# Shaping an antibody against a Mucilaginibacter Zn-ribbon protein

The surface covered by this antibody Fv centres on a loop rich in charged residues, beside strands that expose methionine, aromatic rings and further charges. It belongs to a DUF2116 family Zn-ribbon domain-containing protein from Mucilaginibacter.

Target sequence: MIPDDLNNTNEKACLECGQPLGAGRDDRKFCNDICRTAYNNRRRKDNQKEPEADHRDSPNFRKIYEILLSNRELLMMHSLYKDEPYMLRDLLGKGLNLKYFTSQYEMPEVGTFNFCFDYGYHITSTGRVYIEENVQEIFC

Starting design: VH: QVQLVQSGAEVKKPGASVKVSCKASGYLKASDKIHWVRQAPGQGLEWMGRIDIYFGSTKYAPRLQDRVTMTRDTSTSTVYMELSSLRSEDTAVYYCARLNLENDEYWGQGTTVTVSS VL: DVVMTQSPLSLPVTLGQPASISCKSSQSLLLSDGTSYLNWFQQRPGQSPRRLIYEGSNRDSGVPDRFSGSGSGTDFTLKISRVEAEDVGVYYCMQNYFRPHTFGQGTRLEIK

Modelled complex:
């Protein structure tokens, strides 16, 4: 682990109050017993509501956003080197996720394009994948 | 049957730009892509790039990427190829071609562009 | 860029005899479904190019069955089973798998 600058960092904070922990053991999680007790009591109450930190930083929302970005980068990078087409199995092997997209077009005589932002794909019945860019999917 | 009709011959000086049109006289499918290919006198064929009719997205040959622009006007079924900063080596016949993934291709008649001082 | 190398570059043929043109790609054009993104074009004197063969071996619409394409990956062949006078022209192979698409140098077919 390389800290950006000494010492210590943007990285270690009390799990309850958010204050920097400063010098101390690497496994220190709380600045004092009051914070530890409050944190543990808050977690015991979770049977009636979700923790506020989990809701605000829900990994599901962030994960979905990152999947969309990862899909977009994959589609863009593949479109730079080959004109057409790709095999679906190859793109799936590289991490293309088919569950999430930002928009969907039904293109006449072709079929469905799923867009992850400005890059989209169409999957044929034979498992070929066509990649296209549509800048209209990005608005300022 | 689709026909591709290109604009007429052009004579240009070095450093100028040329814009060649390619008009489809029939139905263009949403899946159609229009390619541009050029042929210098006595030489072989060079792919310049292509434009997708539905999305308008373009792919260019890397060595031309800074000088070529392709656009389309779906209301007139016309595609344009513009090449800037012309040099004598750009003297060629410029062809547009329609490609469909499943079947027929059609070529324009060619547009002669002559770059001379 | 993918280099497409044709041989021969000049091909004089007697009417009614077969002709064969070789094309080699510097990179494999093979997709995982077994197709190869290799095309053959004919350019008659003074005319625009015309595609004869796509995806390695499929004849385009209206192309006579005396034209056939074979090969896979990096090595491809165009054959004309019986050359006719109308077959005079230049033949190009072309790959459309990688950007930029690239053509071979051309093979000039002439009648002896």
């Amino acid at each position: 682990m390389i800290p950006d600058d000494l010492n210590n960092t943007n990285e270690k904070a009390c799990l309850e109050c958010g204050q920097p922990l400063g010098a101390g053991r690497d496994d220190r999680k709380f600045c004092n017993d009051i914070c530890r007790t409050a944190y543990n009591n808050r977690r015991r109450k979770d049977n009636q509501k979700e923790p506020e930190a989990d809701h605000r930083d829900s990994p599901n929302f962030r994960k979905i956003y990152e999947i969309l970005l990862s899909n977009r980068e994959l589609l863009m990078m593949h479109s730079l080197y080959k004109d057409e087409p790709y095999m679906l199995r190859d793109l799936l092997g590289k991490g293309l996720n088919l569950k999430y997209f930002t928009s969907q077009y039904e293109m006449p005589e072709v079929g469905t394009f799923n867009f992850c932002f400005d890059y989209g794909y169409h999957i044929t019945s034979t498992g070929r994948v066509y990649i296209e860019e549509n800048v209209q999917e990005i608005f300022c | 049957q689709v026909q591709l009709v290109q604009s007429g011959a052009e004579v240009k000086k070095p450093g100028a730009s040329v814009k060649v049109s390619c008009k489809a006289s029939g139905y263009l499918k949403a899946s159609d892509k229009i390619h541009w290919v050029r042929q210098a006198p006595g030489q072989g064929l060079e792919w310049m790039g292509r434009i997708d009719i539905y999305f308008g997205s373009t792919k260019y040959a890397p060595r031309l990427q800074d000088r070529v622009t392709m656009t389309r006007d779906t209301s007139t079924s016309t595609v344009y190829m513009e090449l800037s900063s012309l040099r004598s080596e750009d003297t060629a016949v410029y062809y547009c071609a329609r490609l469909n993934l499943e079947n027929d291709e059609y070529w324009g008649q060619g547009t002669t562009v002559t770059v001379s001082s | 860029d993918v280099v497409m190398t044709q041989s021969p570059l000049s091909l004089p043929v007697t009417l009614g005899q077969p002709a064969s043109i070789s094309c080699k790609s510097s990179q494999s054009l093979l997709l995982s479904d077994g197709t190869s993104y290799l095309n053959w074009f004919q350019q008659r004197p003074g005319q625009s190019p015309r595609r004869l063969i796509y995806e390695g071996s499929n004849r385009d619409s209206g192309v006579p069955d005396r034209f056939s394409g074979s090969g896979s990956g990096t090595d491809f062949t165009l054959k004309i089973s019986r050359v006719e006078a109308e077959d005079v022209g230049v033949y190009y192979c072309m790959q459309n798998y990688f950007r930029p698409h690239t053509f071979g140098q051309g093979t000039r077919l002439e009648i002896k």

Every structure and binding effect described here is predicted by computation, not measured. Numbering is sequential along each chain and follows no antibody scheme.

At the start, CDR-L3 lies along target Leu80 to Asp83, while CDR-L1 meets target Pro85, Met87 and Arg128. The heavy chain covers target Met107 and offers positive charges to target Asp83, Glu84 and Glu132. Each mutant is built on and compared with the baseline, the best design so far.

## 1. Heavy-chain Y54F with light-chain Y37M/S57T

Heavy-chain Tyr54 rests against target Met107. Light-chain Tyr37 touches target Glu84 and Pro85 and hydrogen-bonds to Arg128, while light-chain Ser57 has no lasting contact.

Predicted binding is stronger, and this mutant becomes the baseline. Heavy-chain Phe54 reaches target Pro108 as well as Met107, and light-chain Met37 keeps only Pro85. Heavy-chain Lys59 gains a hydrogen bond to target Tyr86. Phenylalanine may suit the nonpolar patch, but the credit cannot be divided among the replacements.

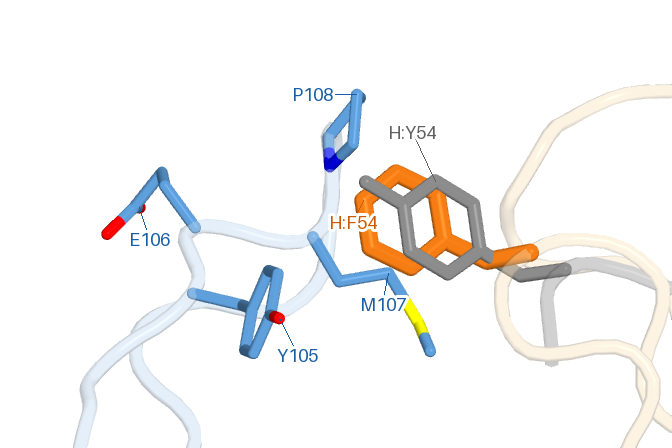
Heavy-chain Y54F, with the old side chain gray, the new one orange, and target Tyr105 to Pro108 blue. In every panel, a dashed line is a polar contact in that particular model; a bond that most other predictions lack is treated as absent in the text.

## 2. Heavy-chain S57T

Heavy-chain Ser57, in CDR-H2, hydrogen-bonds to target Glu132 and touches Glu133.

The predicted effect is positive, so the replacement is kept. Threonine preserves the bond to Glu132, and its methyl group may steady the loop. Contacts also shift elsewhere: heavy-chain Arg50 trades target Glu132 for Asp83, and light-chain Ser32 gains a hydrogen bond to target Asp90.

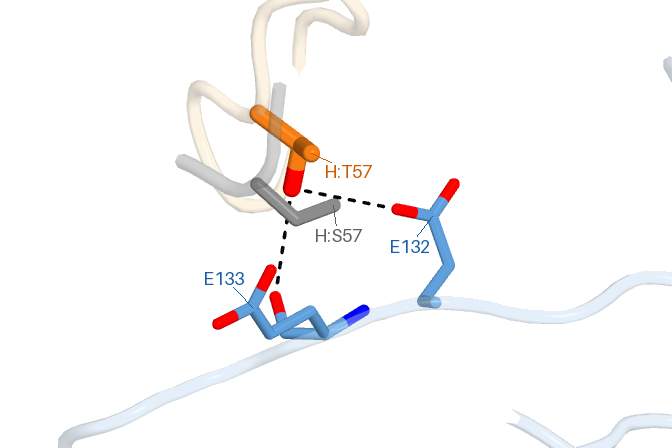
Heavy-chain S57T beside target Glu132 and Glu133.

## 3. Heavy-chain F54Y with light-chain H101N

Heavy-chain Phe54 now lies against target Tyr105, Met107 and Pro108. Light-chain His101 hydrogen-bonds to target Asp83.

Predicted affinity falls, and the baseline stands. The asparagine keeps the Asp83 bond and the tyrosine adds one to Tyr105, but heavy-chain Phe55 loses target Met107 and heavy-chain Lys33 no longer lies against Glu84. Poorer packing may outweigh the new bond, though either replacement could be responsible.

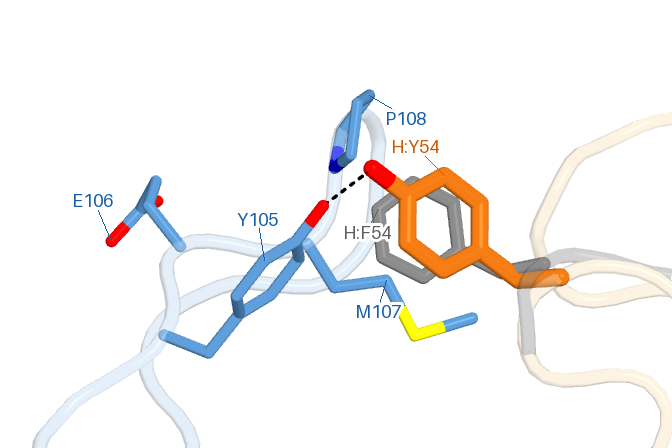
Heavy-chain F54Y with target Tyr105, Met107 and Pro108.

## 4. Light-chain L31I

Light-chain Leu31, in CDR-L1, sits against target Met87. Isoleucine moves the side chain's branch nearer the backbone.

The replacement is expected to hurt and is dropped. The Met87 contact persists, so the contacts do not explain the result; a subtle mismatch of shape is possible.

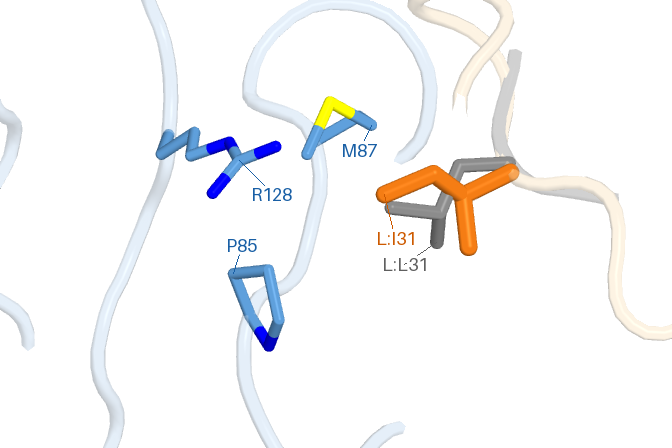
Light-chain L31I near target Pro85, Met87 and Arg128.

## 5. Light-chain Y97D/F98Y

Light-chain Tyr97 and Phe98, in CDR-L3, both touch target Lys82. The former also shares a backbone hydrogen bond with target Asp83.

Predicted affinity rises, and both replacements enter the baseline. Light-chain Asp97 keeps the backbone bond and forms a salt bridge with Lys82, while light-chain Tyr98 stays against that lysine. Charge pairing is the likely benefit, although neither replacement is tested alone here.

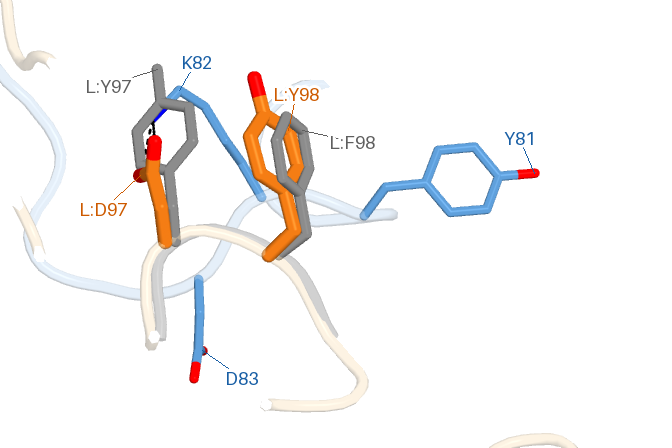
Light-chain Y97D/F98Y beside target Tyr81, Lys82 and Asp83.

## 6. Heavy-chain A30H

Heavy-chain Ala30, in CDR-H1, contacts target Met107 and Pro108.

Predicted binding is about the same, so alanine stays. Histidine retains both contacts and hydrogen-bonds to target Glu109. However, heavy-chain Phe54 loses Pro108 and heavy-chain Thr57 loses its bond to target Glu132, so gains and losses may cancel.

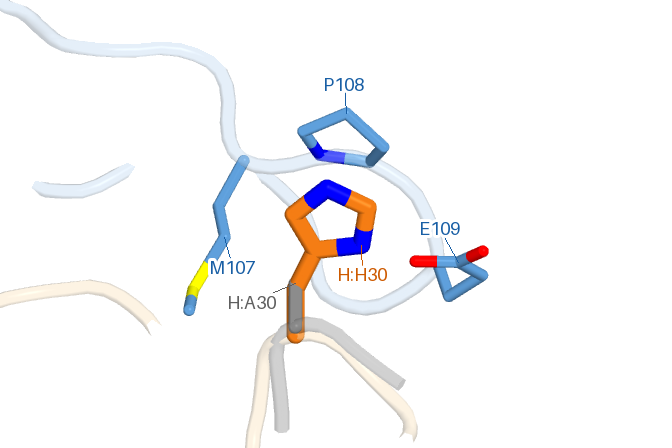
Heavy-chain A30H with target Met107, Pro108 and Glu109.

## 7. Light-chain S32H/N96E/Y98M

Light-chain Ser32 touches target Arg89 and hydrogen-bonds to Asp90. Light-chain Asn96 only grazes target Asp83 and Glu84, and light-chain Tyr98 meets Lys82.

The predicted effect is negative, and none is kept. Histidine maintains the Asp90 bond and methionine touches target Tyr81 and Lys82, but heavy-chain Thr57 loses its bond to target Glu132. The glutamate sits near acidic residues, making repulsion one possible cause.

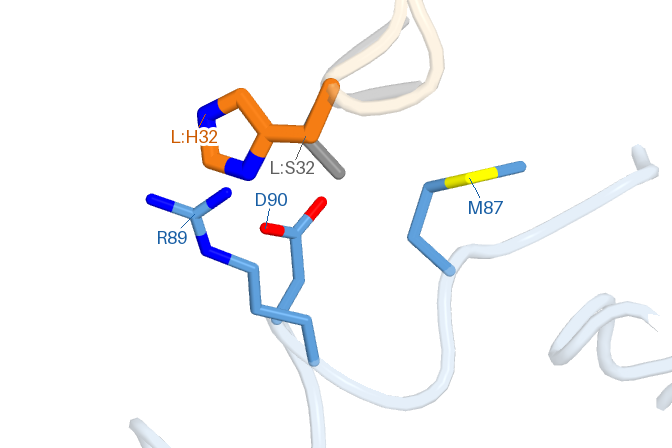
Light-chain S32H near target Met87, Arg89 and Asp90.

## 8. Heavy-chain A30I/L101D with light-chain T35S

Heavy-chain Ala30 touches target Met107 and Pro108, and heavy-chain Leu101, in CDR-H3, touches Pro85 and Tyr130. Light-chain Thr35 hydrogen-bonds to target Arg128.

Predicted binding is weaker, leaving the baseline unchanged. Isoleucine finds different partners, including target Val110 and Phe113, while heavy-chain Phe54 loses Tyr105 and Pro108. Aspartate bonds to Tyr130 but gives up leucine's packing, and serine loses the Arg128 bond. The new contacts apparently fail to repay those sacrificed.

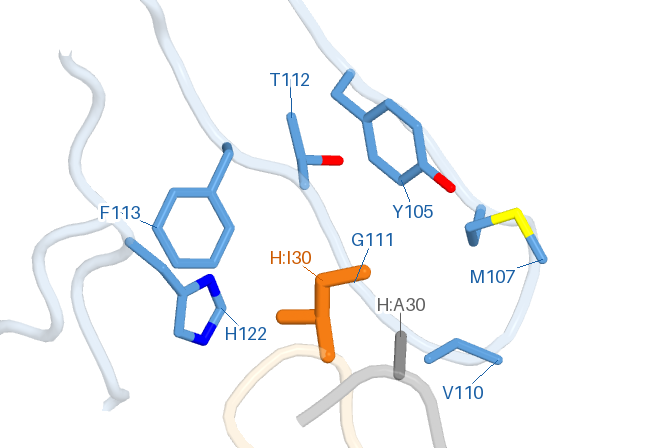
Heavy-chain A30I near target Tyr105, Val110, Phe113 and His122, with the old binder laid onto the new pose.

## 9. Light-chain L31W

A bulky tryptophan replaces light-chain Leu31 beside target Met87.

Predicted affinity falls sharply, and leucine stays. Tryptophan spreads across target Pro85, Tyr86 and Met87, but its neighbours suffer: light-chain Ser32 loses target Arg89, light-chain Thr35 its bond to Arg128, and light-chain Met37 its contact with Pro85. The large ring probably crowds the rest of CDR-L1.

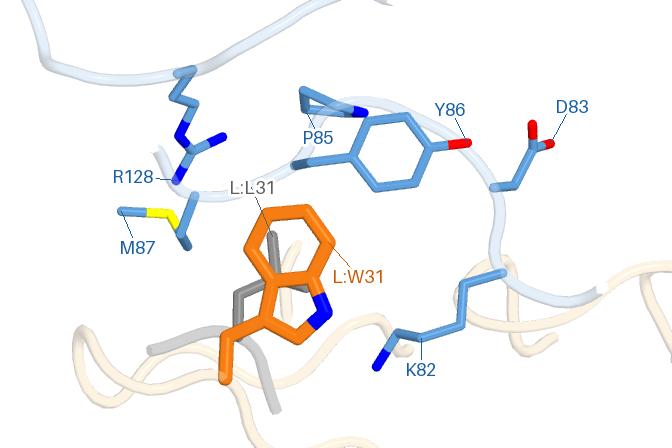
Light-chain L31W among target Pro85, Tyr86, Met87 and Arg128.

## 10. Heavy-chain D52Y with light-chain Y98T

Heavy-chain Asp52 touches target Glu132 and lies near Glu84, both of which share its charge. Light-chain Tyr98 rests on target Lys82.

The predicted effect is roughly neutral, and neither replacement is adopted. The new tyrosine contacts target Met107 and Glu132, while threonine hardly reaches the target. Any relief from repulsion may be offset by losses, including the salt bridge from heavy-chain Arg50 to target Asp83.

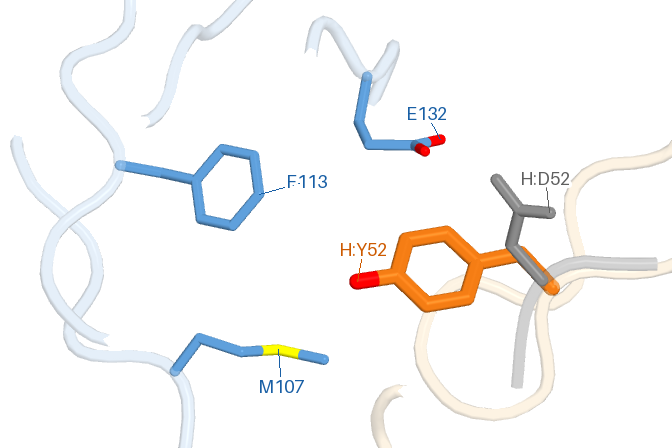
Heavy-chain D52Y with target Met107, Phe113 and Glu132.

## 11. Heavy-chain A30S

This replacement adds a hydroxyl to heavy-chain Ala30, next to target Met107 and Pro108.

Predicted affinity scarcely moves, and the baseline holds. Serine keeps Met107 but not Pro108, suggesting that this proline contact contributes little.

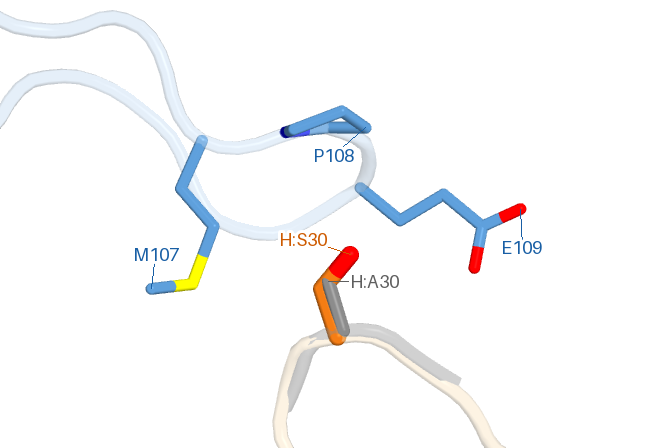
Heavy-chain A30S beside target Met107, Pro108 and Glu109.

## 12. Heavy-chain T57I with light-chain Y98V/R99N

Heavy-chain Thr57 hydrogen-bonds to target Glu132 and the Glu133 backbone, and light-chain Tyr98 touches target Lys82. Light-chain Arg99 bonds along the target backbone from Ser79 to Lys82 and forms a salt bridge with Asp83.

Predicted binding is far weaker, so the mutant is set aside. Valine still meets Lys82, but isoleucine only rests against Glu133, and asparagine merely brushes target Tyr81. Losing polar anchors on both chains probably explains the large drop.

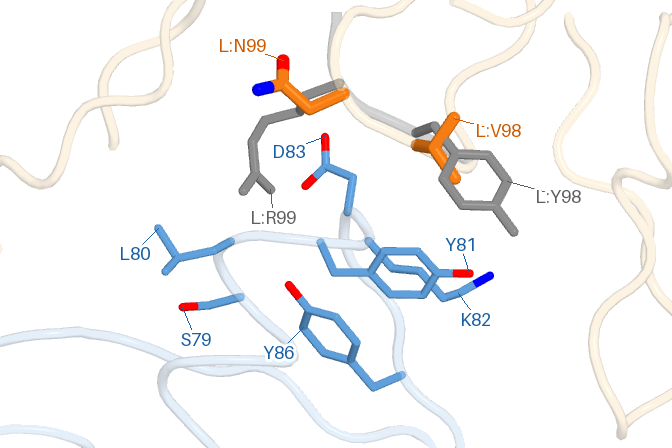
Light-chain Y98V/R99N along target Ser79 to Asp83 and Tyr86.

## 13. Heavy-chain F54M with light-chain L31V/T35V

Heavy-chain Phe54 covers target Tyr105, Met107 and Pro108. Light-chain Leu31 meets target Met87, and light-chain Thr35 hydrogen-bonds to Arg128.

The combination is expected to hurt badly and is discarded. Methionine misses Pro108, and light-chain Val31 keeps Met87. Light-chain Val35 has no hydroxyl for Arg128, and light-chain Asp33 loses its salt bridge to the same arginine. That loosened hold plausibly contributes, though the replacements are not separated.

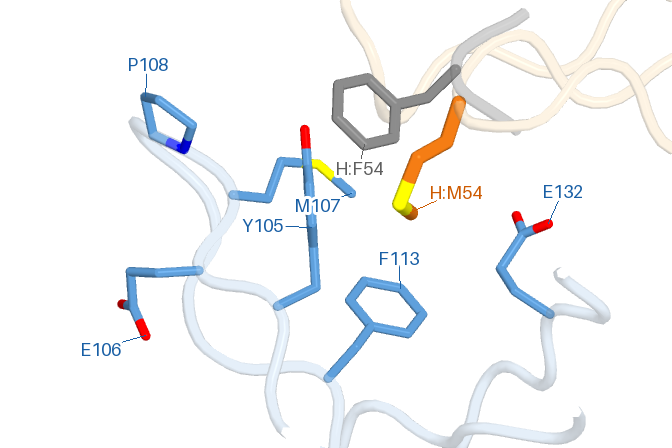
Heavy-chain F54M near target Tyr105, Met107, Pro108 and Phe113.

## 14. Light-chain L31D

Here a negative charge replaces light-chain Leu31 at its contact with target Met87.

The predicted effect is strongly negative, and leucine is retained. Aspartate still touches Met87 and even forms a salt bridge with target Lys82, while heavy-chain Arg50 loses its bridge to Asp83. Stripping water from a charge beside methionine probably costs more than the new pairing returns, especially as light-chain Asp97 already partners that lysine.

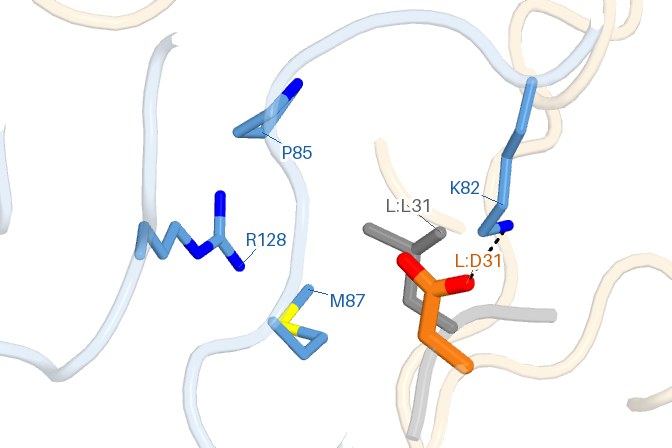
Light-chain L31D with target Lys82, Pro85, Met87 and Arg128.

## 15. Light-chain Y98Q

Glutamine takes the place of light-chain Tyr98, which lies against target Lys82.

Predicted binding is essentially unchanged, and tyrosine remains. Glutamine makes only glancing contact with target Tyr81 to Asp83, so the ring appears dispensable. This points toward light-chain Asp97 as the source of the gain in mutant 5.

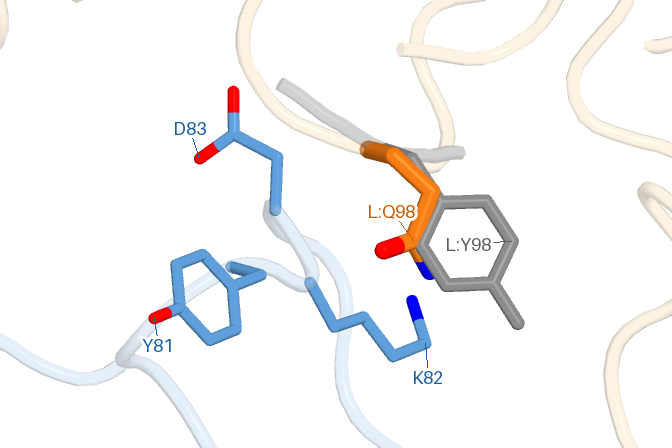
Light-chain Y98Q beside target Tyr81, Lys82 and Asp83.

## 16. Light-chain R99Q

Light-chain Arg99 hydrogen-bonds to the target backbone from Ser79 to Lys82 and pairs with Asp83.

With glutamine, predicted affinity falls, so arginine stays. Most backbone bonds survive, but the one to target Leu80 disappears along with the salt bridge. Arginine's reach and charge both seem useful here.

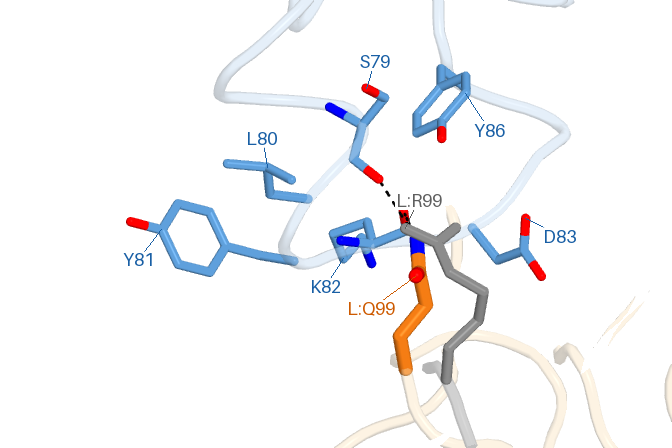
Light-chain R99Q along target Ser79 to Asp83 and Tyr86.

## 17. Heavy-chain R50I

Heavy-chain Arg50, in CDR-H2, forms salt bridges with target Asp83 and Glu84.

Predicted binding is weaker, and the replacement is dropped. Isoleucine makes no consistent contact, and heavy-chain Thr57 loses its bond to target Glu132. The acidic loop likely benefits from a positive partner at this position.

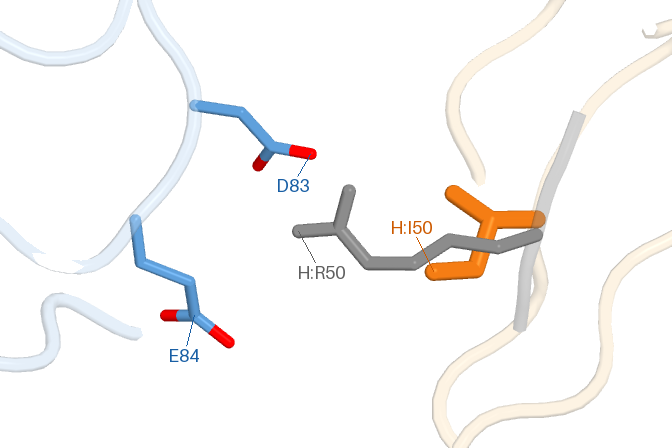
Heavy-chain R50I near target Asp83 and Glu84.

## What the target wants from a binder

The best design overall is mutant 5, carrying heavy-chain Y54F/S57T and light-chain Y37M/S57T/Y97D/F98Y. Its predicted binding is far stronger than the starting design's, and its interface is modelled with confidence.

Final design: VH: QVQLVQSGAEVKKPGASVKVSCKASGYLKASDKIHWVRQAPGQGLEWMGRIDIFFGTTKYAPRLQDRVTMTRDTSTSTVYMELSSLRSEDTAVYYCARLNLENDEYWGQGTTVTVSS VL: DVVMTQSPLSLPVTLGQPASISCKSSQSLLLSDGTSMLNWFQQRPGQSPRRLIYEGTNRDSGVPDRFSGSGSGTDFTLKISRVEAEDVGVYYCMQNDYRPHTFGQGTRLEIK

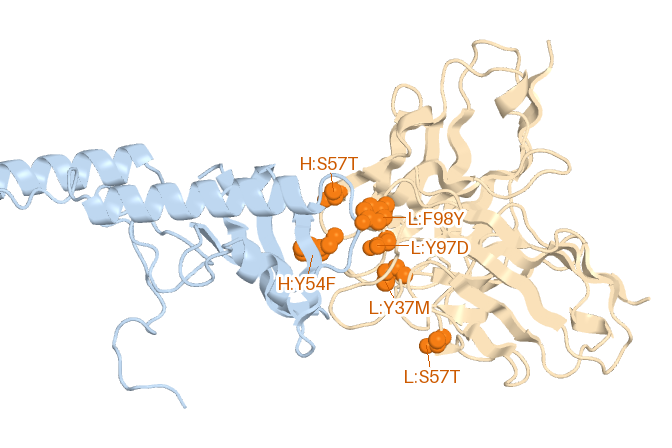
The whole final complex, with the target pale blue, the binder pale orange, and side chains that differ from the start as orange spheres.

The predictions favor matched charges around the target's central loop: light-chain Asp97 for Lys82, heavy-chain Arg50 for Asp83 and Glu84, and light-chain Arg99 for Asp83 and the adjoining backbone. They favor leucine at light-chain position 31, against target Met87, and threonine at heavy-chain position 57, beside target Glu132.

Combined replacements suggest, less firmly, phenylalanine at heavy-chain position 54 for the target's Met107 patch, a nonpolar heavy-chain residue 101 for Pro85 and Tyr130, and light-chain Thr35 for Arg128. Heavy-chain position 30 tolerates histidine or serine, and light-chain position 98 tolerates glutamine.

The predictions disfavor removing either of those arginines, or putting bulk, negative charge or branching near the backbone at light-chain position 31. They also caution against gaining a new contact at the expense of established ones.